# Mutations in a minibinder against a lactococcin 972 family bacteriocin

The target was a lactococcin 972 family bacteriocin from Nocardiopsis, or possibly one domain of it.

Target sequence: MRRSFLGGSITALLTTGALAGAMGAALAATSIGGGTWHHGVTETSVYSNYHHPYNCHGSTAVGTYTDRSRNTEPGRTSHAGAPKAWTNNQSYYRNGC

Starting binder sequence: MSEEIDAIVSELQQLKVDFLIRLPKENGLPPDSPEMRAAHDALSDAIDDFQDRADRLAAALAQ

The predicted pose of the binder on its target:
């Protein structure tokens, strides 16, 4: 009985499709400036939410309007969101006040 | 308690955005008009006021 072996597999074949499906939640959060920043653009909105455990902080979302959060106490999440503009949607965080 | 307040504020921000998408269409207003700027400011101030009141209540209940 003879069998060919498949050796090496090799298949580094990139599971790119699976990555595409699973990436949304992971890409929404970024550790930056000592805090955790959730930002992005959806089909209808731009958002910028920032949590910092130790600093006064804030965040800003720029879409059809600029929504700048107020200064936010340590341990809380600042929230900003605006309707999506055709171009130039932006998100920012501030890790100090 | 503070995590629950943060979640509610996040939902209120989403409702604000949804409303600001509909208002100019329903009223024939440019999205960058002074009326739309005033609506955004009023909604943002109301959400901030909610958060301040909720935070004060939570602190009082923790005593």
């Amino acid at each position: 009985m003879r069998r060919s072996f498949l050796g090496g597999s090799i298949t580094a074949l990139l599971t790119t499709g699976a990555l595409a499906g699973a990436m949304g939640a992971a890409l929404a959060a970024t550790s930056i400036g000592g805090g955790t920043w959730h930002h992005g653009v959806t089909e209808t909105s731009v958002y910028s939410n920032y949590h910092h455990p130790y600093n006064c902080h804030g965040s800003t979302a720029v879409g059809t309007y600029t929504d700048r959060s107020r200064n936010t106490e340590p341990g809380r999440t600042s929230h900003a969101g605006a309707p999506k503009a055709w171009t130039n949607n932006q998100s920012y965080y501030r890790n100090g006040c | 308690m503070s995590e629950e307040i943060d979640a509610i504020v996040s939902e209120l921000q989403q409702l604000k955005v949804d409303f600001l998408i509909r208002l100019p269409k329903e009223n024939g207003l440019p999205p960058d008009s002074p009326e739309m700027r005033a609506a955004h400011d009023a909604l943002s101030d109301a959400i901030d006021d909610f958060q301040d009141r909720a935070d004060r209540l939570a602190a009082a209940l923790a005593q």

All structures and outcomes here were predicted, and none came from a measurement.

## K16I+R37Y

The first candidate combined K16I in helix 1 with R37Y in helix 2, and it ranked far lower than the starting design. Originally, binder Lys16 formed a salt bridge with target Asp67 and a hydrogen bond to the backbone of target Gly81, while binder Arg37 lay against target Tyr65.

The candidate could not be placed reliably on the target, so its contacts were unknown. Isoleucine cannot supply lysine's charge or side-chain hydrogen bonds, which may have contributed, but the effects of the two mutations could not be separated. The starting design remained the parent, the best design so far.

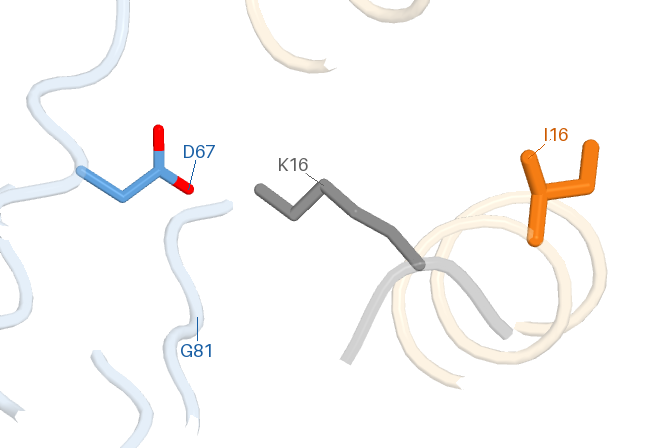
K16I near target Asp67 and Gly81, with the candidate laid onto the parent's pose, the old side chain in gray, the new one in orange and target residues in blue. The close-ups each come from a single predicted structure, whose polar contacts are dashed; the discussion ignores those that don't recur across predictions.

## D48Y

With D48Y in helix 2, the modelled interaction became much stronger. Binder Asp48 had rested against target Arg70 and formed a salt bridge with it. Tyr48 gave up that charge pair but lay along target Asp67, Arg68, Ser69 and Arg70, hydrogen bonding to Asp67 and to the backbone of target His79.

Elsewhere, hydrogen bonds appeared from binder Asp6 to target His79 and from binder Ser44 to target Asp67. A broad ring with a polar tip probably suited this site because it could cover more surface than aspartate while still pairing with polar groups. This candidate became the parent.

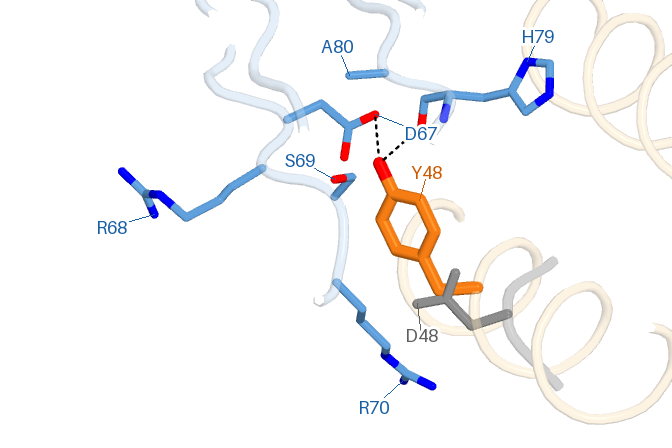
D48Y with target Asp67, Arg68, Ser69, Arg70, His79 and Ala80.

## P24A+A39V

Adding P24A in helix 1 and A39V in helix 2 gave a candidate that ranked higher. Neither position had a lasting contact with the target before or after, but the binder settled differently. Its loop residue Pro31 now rested on target Thr64 and bonded to it through its own backbone, and binder Val17 met target Gly81. Binder Asp6 and Val9 left target His79.

The benefit seemed indirect. Replacing a proline can relax a helix and might have repositioned the following loop, but neither mutation was tried alone. Both were carried forward with D48Y in the new parent.

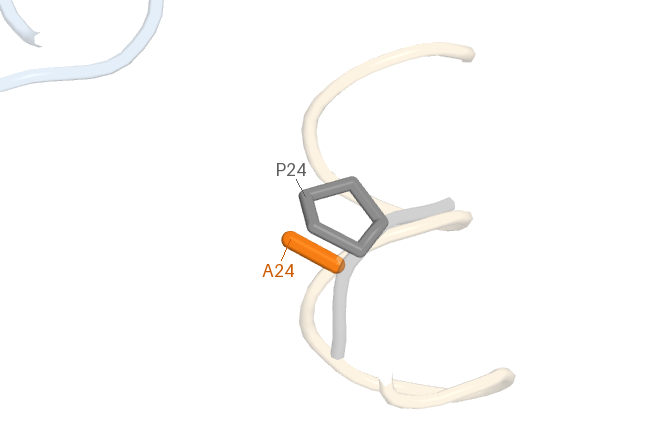
P24A, with the old binder laid onto the new pose and no target residue near enough to draw.

## P31K+D55F

P31K in the loop and D55F in helix 2 together made the modelled interaction much weaker. Binder Pro31 had fitted against target Thr64 and Pro83. Lys31 lost that fit, and its backbone hydrogen bond went to target Tyr65 instead of Thr64. Binder Phe55 lay against target Arg76, where Asp55 had formed a salt bridge.

The binder also changed position. Removing Asp55 relieved its proximity to the like charge of target Glu73, but any benefit was apparently outweighed by losing the salt bridge, the proline's fit or both. The parent was kept.

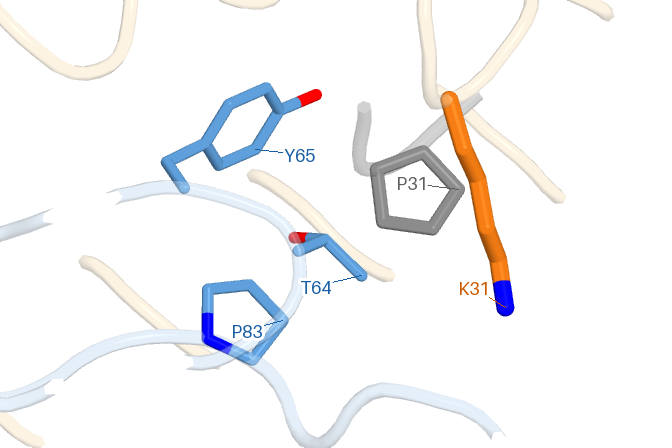
P31K with target Thr64, Tyr65 and Pro83.

## I5L+S10N

The helix 1 pair I5L+S10N ranked far below the parent. Binder Ile5 had only grazed target Arg76, and Leu5 made no lasting contact. Binder Asn10 leaned on target His79 and hydrogen bonded to it, where Ser10 had made only slight contact.

That local gain came with a different pose. Binder Asp6 exchanged its salt bridge with target Arg76 for hydrogen bonding to target Thr77, and the bond from binder Pro31 to target Thr64 disappeared. These changes may have cost more than the asparagine offered.

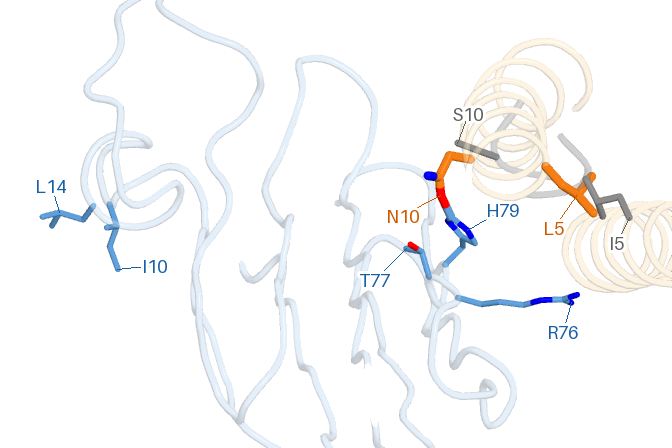
S10N and I5L with target Ile10, Leu14, Arg76, Thr77 and His79.

## Y48F

On its own, Y48F weakened the modelled interaction. Binder Phe48 still lay against target Arg70, but without the hydroxyl it lost the hydrogen bond to that residue's backbone. Arg70 also lost its hydrogen bond with binder Gln51 and its salt bridge with binder Asp52.

This comparison isolated the tyrosine's hydroxyl, which probably helped hold this part of helix 2 in register with the arginine. Tyr48 was retained.

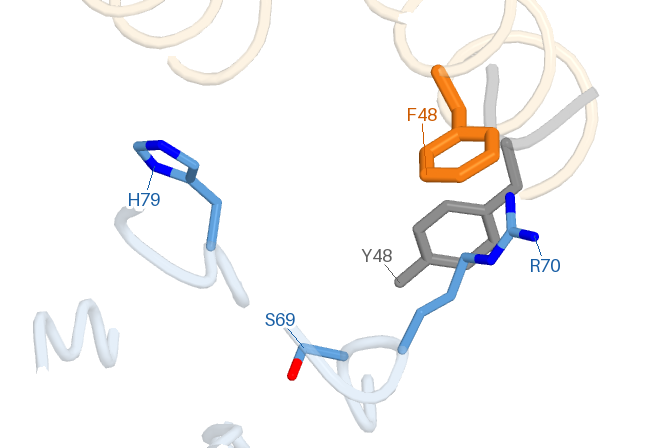
Y48F with target Ser69, Arg70 and His79.

## E11D

E11D left the ranking essentially unchanged. Neither glutamate nor aspartate at this helix 1 position engaged the target consistently, so shortening the side chain while keeping its charge presumably disturbed little. The mutation was not carried forward.

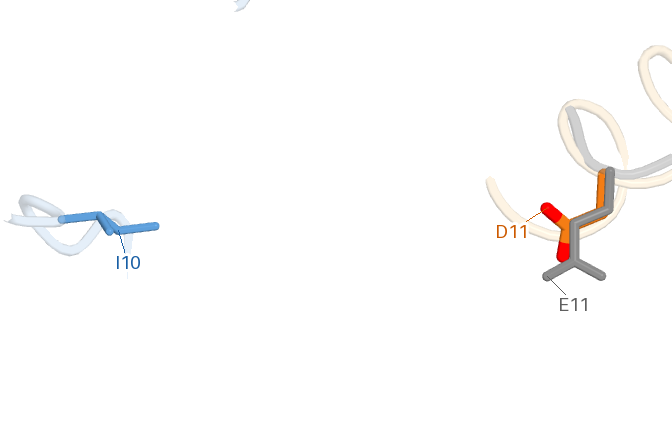
E11D with target Ile10.

## V17I+Y48Q

The candidate carrying V17I in helix 1 and Y48Q in helix 2 ranked lower than the parent. Binder Ile17 kept valine's contact with target Gly81 and also reached Ala82. Binder Gln48 lost the tyrosine's packing and backbone hydrogen bond at target Arg70, and only brushed target Arg76.

The binder moved, and its Asp6 lost the salt bridge to target Arg76 while its Asp52 gained one. A flexible polar side chain seemed a poor replacement for tyrosine, although the separate effect of V17I remained unknown.

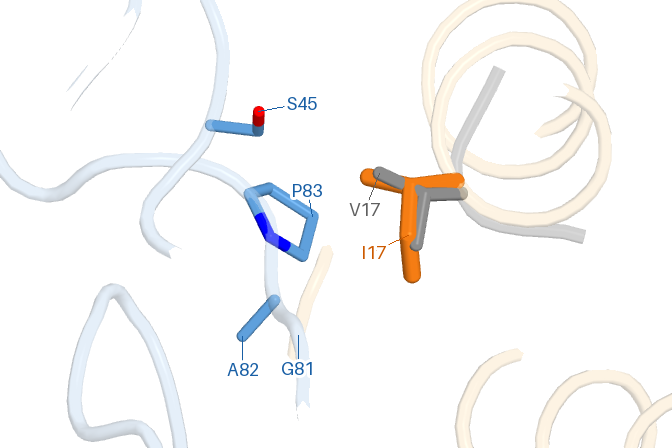
V17I with target Ser45, Gly81, Ala82 and Pro83.

## D32F

The loop mutation D32F left the modelled interaction much weaker. Binder Asp32 had hardly reached target Thr64, whereas Phe32 rested on both Thr64 and Tyr65. In the altered pose, binder Pro31 lost its hydrogen bond to target Thr64 and its contact with target Pro83, and binder Met36 came away from target Tyr65.

The bulky ring may have competed for a surface that its neighbours already occupied. Its added contact did not translate into a better interface overall.

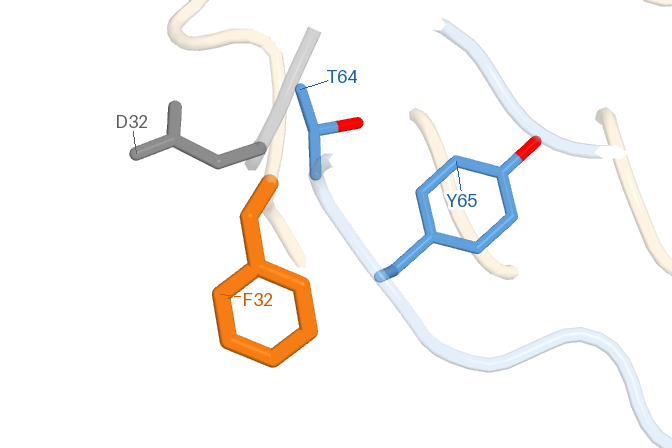
D32F with target Thr64 and Tyr65.

## Q51N

With Q51N in helix 2, the candidate ranked far lower. Binder Gln51 had hydrogen bonded to target Arg70 while lying against target Arg76. Asn51 kept only a marginal contact with Arg76, and the binder shifted, losing the distant bond between its Pro31 and target Thor64.

Asparagine carries the same amide on a chain shorter by one methylene. Reach therefore appeared to matter here, with glutamine long enough to engage both arginines.

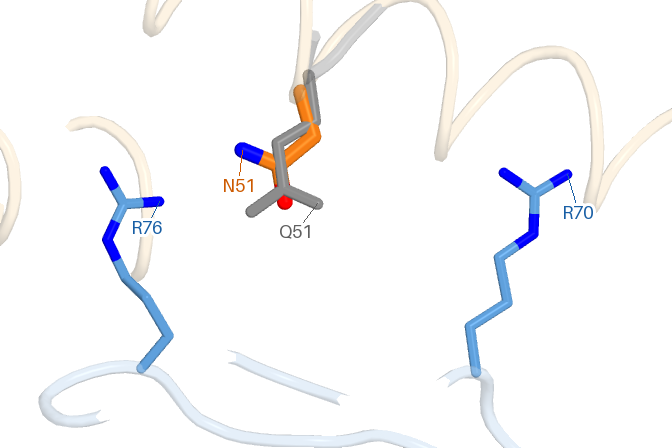
Q51N with target Arg70 and Arg76.

## D32E+D52Y

A much weaker modelled interaction followed from D32E in the loop and D52Y in helix 2. Binder Glu32, like the aspartate before it, only skimmed target Thr64. Binder Tyr52 lost Asp52's salt bridge with target Arg70 and found no stable partner, while neighbouring Gln51 lost its hold on target Arg70 and Arg76.

Binder Asp45 formed a new salt bridge with Arg70, evidently without making up the difference. The contacts pointed toward position 52 as the larger problem, but no candidate isolated it.

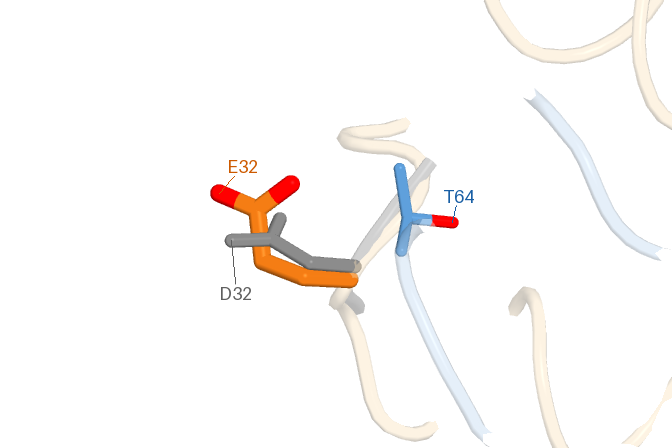
D32E with target Thr64.

## I21N+D32N

Pairing I21N in helix 1 with D32N in the loop put the candidate far lower in rank. Binder Ile21 had rested on target Thr44. Asn21 instead hydrogen bonded to that residue's backbone and touched target Pro83, while binder Asn32 stayed at the margin of target Thr64 and Tyr65.

Target Tyr65 lost its packing with binder Met36 and its hydrogen bond with binder His40, and the Pro31 bond to target Thor64 also went. The new polar contact apparently could not offset this loosening around the loop, which either mutation might have caused.

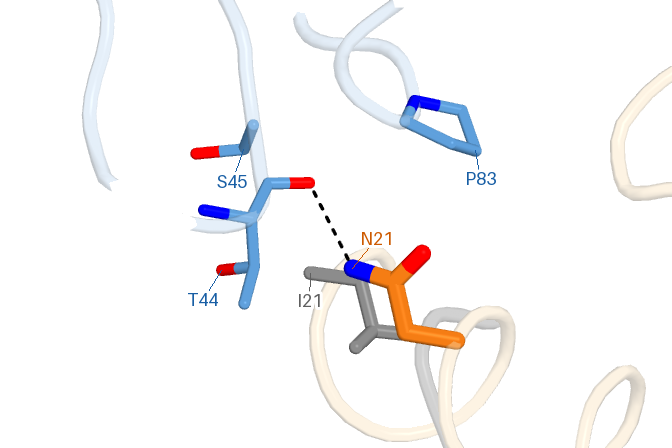
I21N with target Thr44, Ser45 and Pro83.

## I21M+Y48F

For I21M+Y48F, the modelled interaction was much weaker than the parent's. Binder Met21 kept the contact with target Thr44 and extended to Pro83. Binder Phe48 again lay on target Arg70 without bonding to its backbone. The pose changed, separating binder Pro31 from target Thor64 and binder Met36 from target Tyr65.

Y48F alone had done less harm, which suggested that methionine added a penalty in this combination, perhaps by crowding the loop.

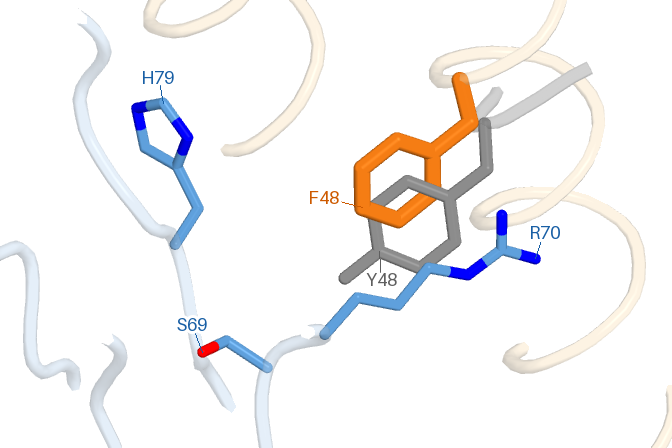
Y48F in the paired candidate, with target Ser69, Arg70 and His79.

## E11P+Y48F

E11P+Y48F ranked far lower than the parent. Binder position 11 still had no lasting target contact, and Phe48 again lacked the bond to the backbone of target Arg70. As the binder moved, its Asp6 went from target Arg76 to Thr77 and its Pro31 left target Thor64.

The drop exceeded that of Y48F alone. Since aspartate had been tolerated at position 11, the likely extra cost lay in the backbone: proline lacks the amide hydrogen needed within a helix and could have bent helix 1.

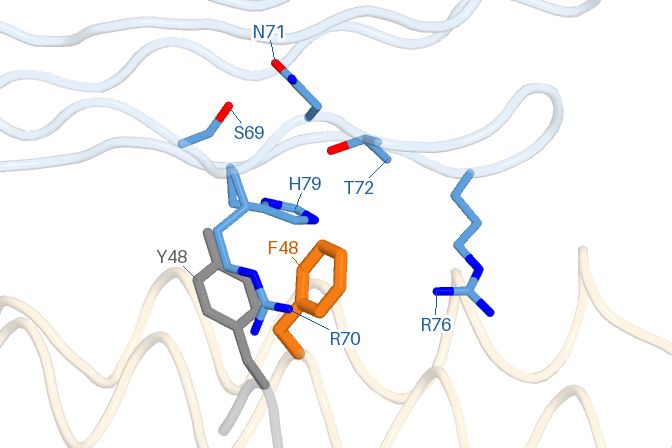
Y48F with target Ser69, Arg70, Asn71, Thr72, Arg76 and His79.

## Q14K

After Q14K in helix 1, the modelled interaction stayed about the same. Neither binder Gln14 nor Lys14 held a persistent contact with the target, so the added positive charge seemed to have little to act on. The parent was left as it was.

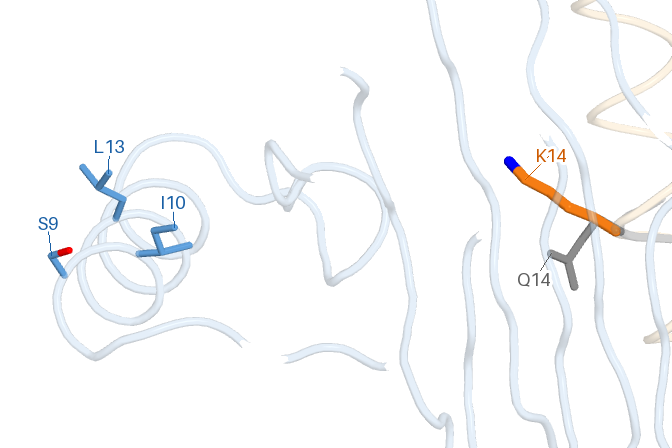
Q14K with target Ser9, Ile10 and Leu13.

## S10N+I21Q

Together, the helix 1 mutations S10N+I21Q ranked far lower. Binder Asn10 hydrogen bonded to target Asn49 and His79, going beyond serine's light touch on His79. Binder Gln21 exchanged isoleucine's packing on target Thr44 for a bond to its backbone.

In the resulting pose, binder Gln13 left target His79, binder Val17 left target Gly81, and Pro31 lost its bond to target Thor64. The added amides may have favored an arrangement that sacrificed existing packing, though neither was tested alone.

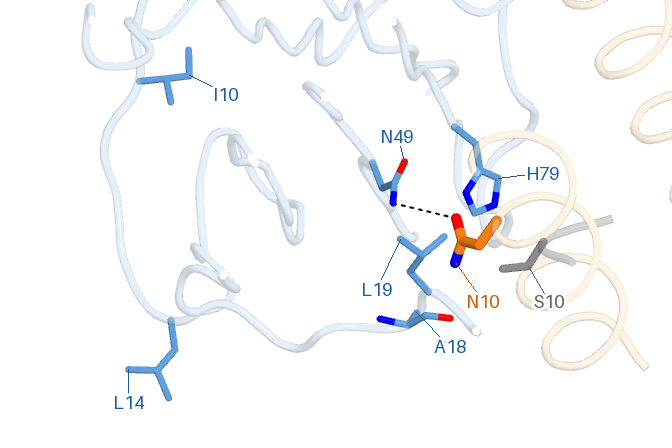
S10N with nearby target residues, including Asn49 and His79.

## K16S

K16S in helix 1 made the modelled interaction much weaker. In this parent, binder Lys16 only grazed target Asp67, and Ser16 had no stable contact. The binder nevertheless moved, losing the salt bridge from its Asp6 to target Arg76 and the hold of its Pro31 on target Thor64.

The local contacts did not explain so large a drop. Lysine might have provided longer-range attraction to Asp67, which would also fit the earlier result for K16I+R37Y.

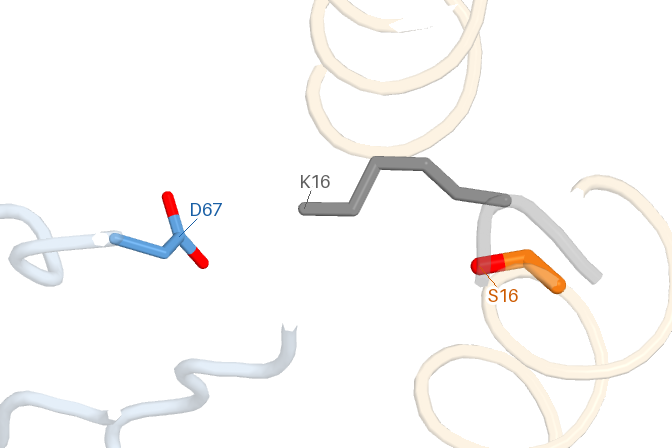
K16S with target Asp67.

## P24A+A39V+D48Y

The best design overall carried P24A+A39V+D48Y. It ranked far higher than the starting design, and its interface was predicted with confidence.

Final binder sequence: MSEEIDAIVSELQQLKVDFLIRLAKENGLPPDSPEMRAVHDALSDAIYDFQDRADRLAAALAQ

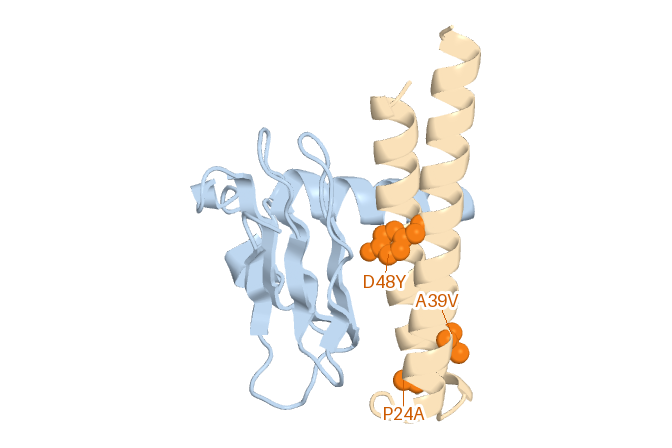
The whole final complex, with the target in pale blue, the binder in pale orange and the side chains changed by P24A+A39V+D48Y as orange spheres.

## What the predictions favored for this target

The clearest preferences lay around target Arg70 and Arg76. The predictions favored tyrosine at binder position 48, offering a ring for packing and a hydroxyl for the target backbone, and glutamine at 51, long enough to reach both arginines. Acidic side chains completed this region, with binder Asp52 pairing with Arg70, and binder Asp6 and Asp55 with Arg76, although none was tested alone.

Around target Thr64 and Tyr65, the favored arrangement placed binder Pro31 against target Thr64 and Pro83, and binder Met36, Arg37 and His40 against Tyr65. His40 also hydrogen bonded to target Tyr65 and Asp67. The loop's hold on Thor64 arrived with Ala24 and Val39 as a pair, and its hydrogen bond was missing from many lower-ranked candidates. Along helix 1, the predictions favored keeping Lys16, with Gln13 on target His79 and the nonpolar Val17 and Ile21 on target Gly81 and Thr44, respectively.

The predictions argued against removing the hydroxyl at binder position 48, shortening Gln51, replacing Lys16 or putting a bulky ring at 32. Evidence from paired mutations also counted against proline within helix 1, asparagine at 10, amides or methionine at 21, and aromatic residues at 52 or 55. E11D and Q14K were tolerated without benefit. A new local contact was a poor guide to predicted binding strength when it came at the expense of the loop's fit or the contacts with the target's arginines.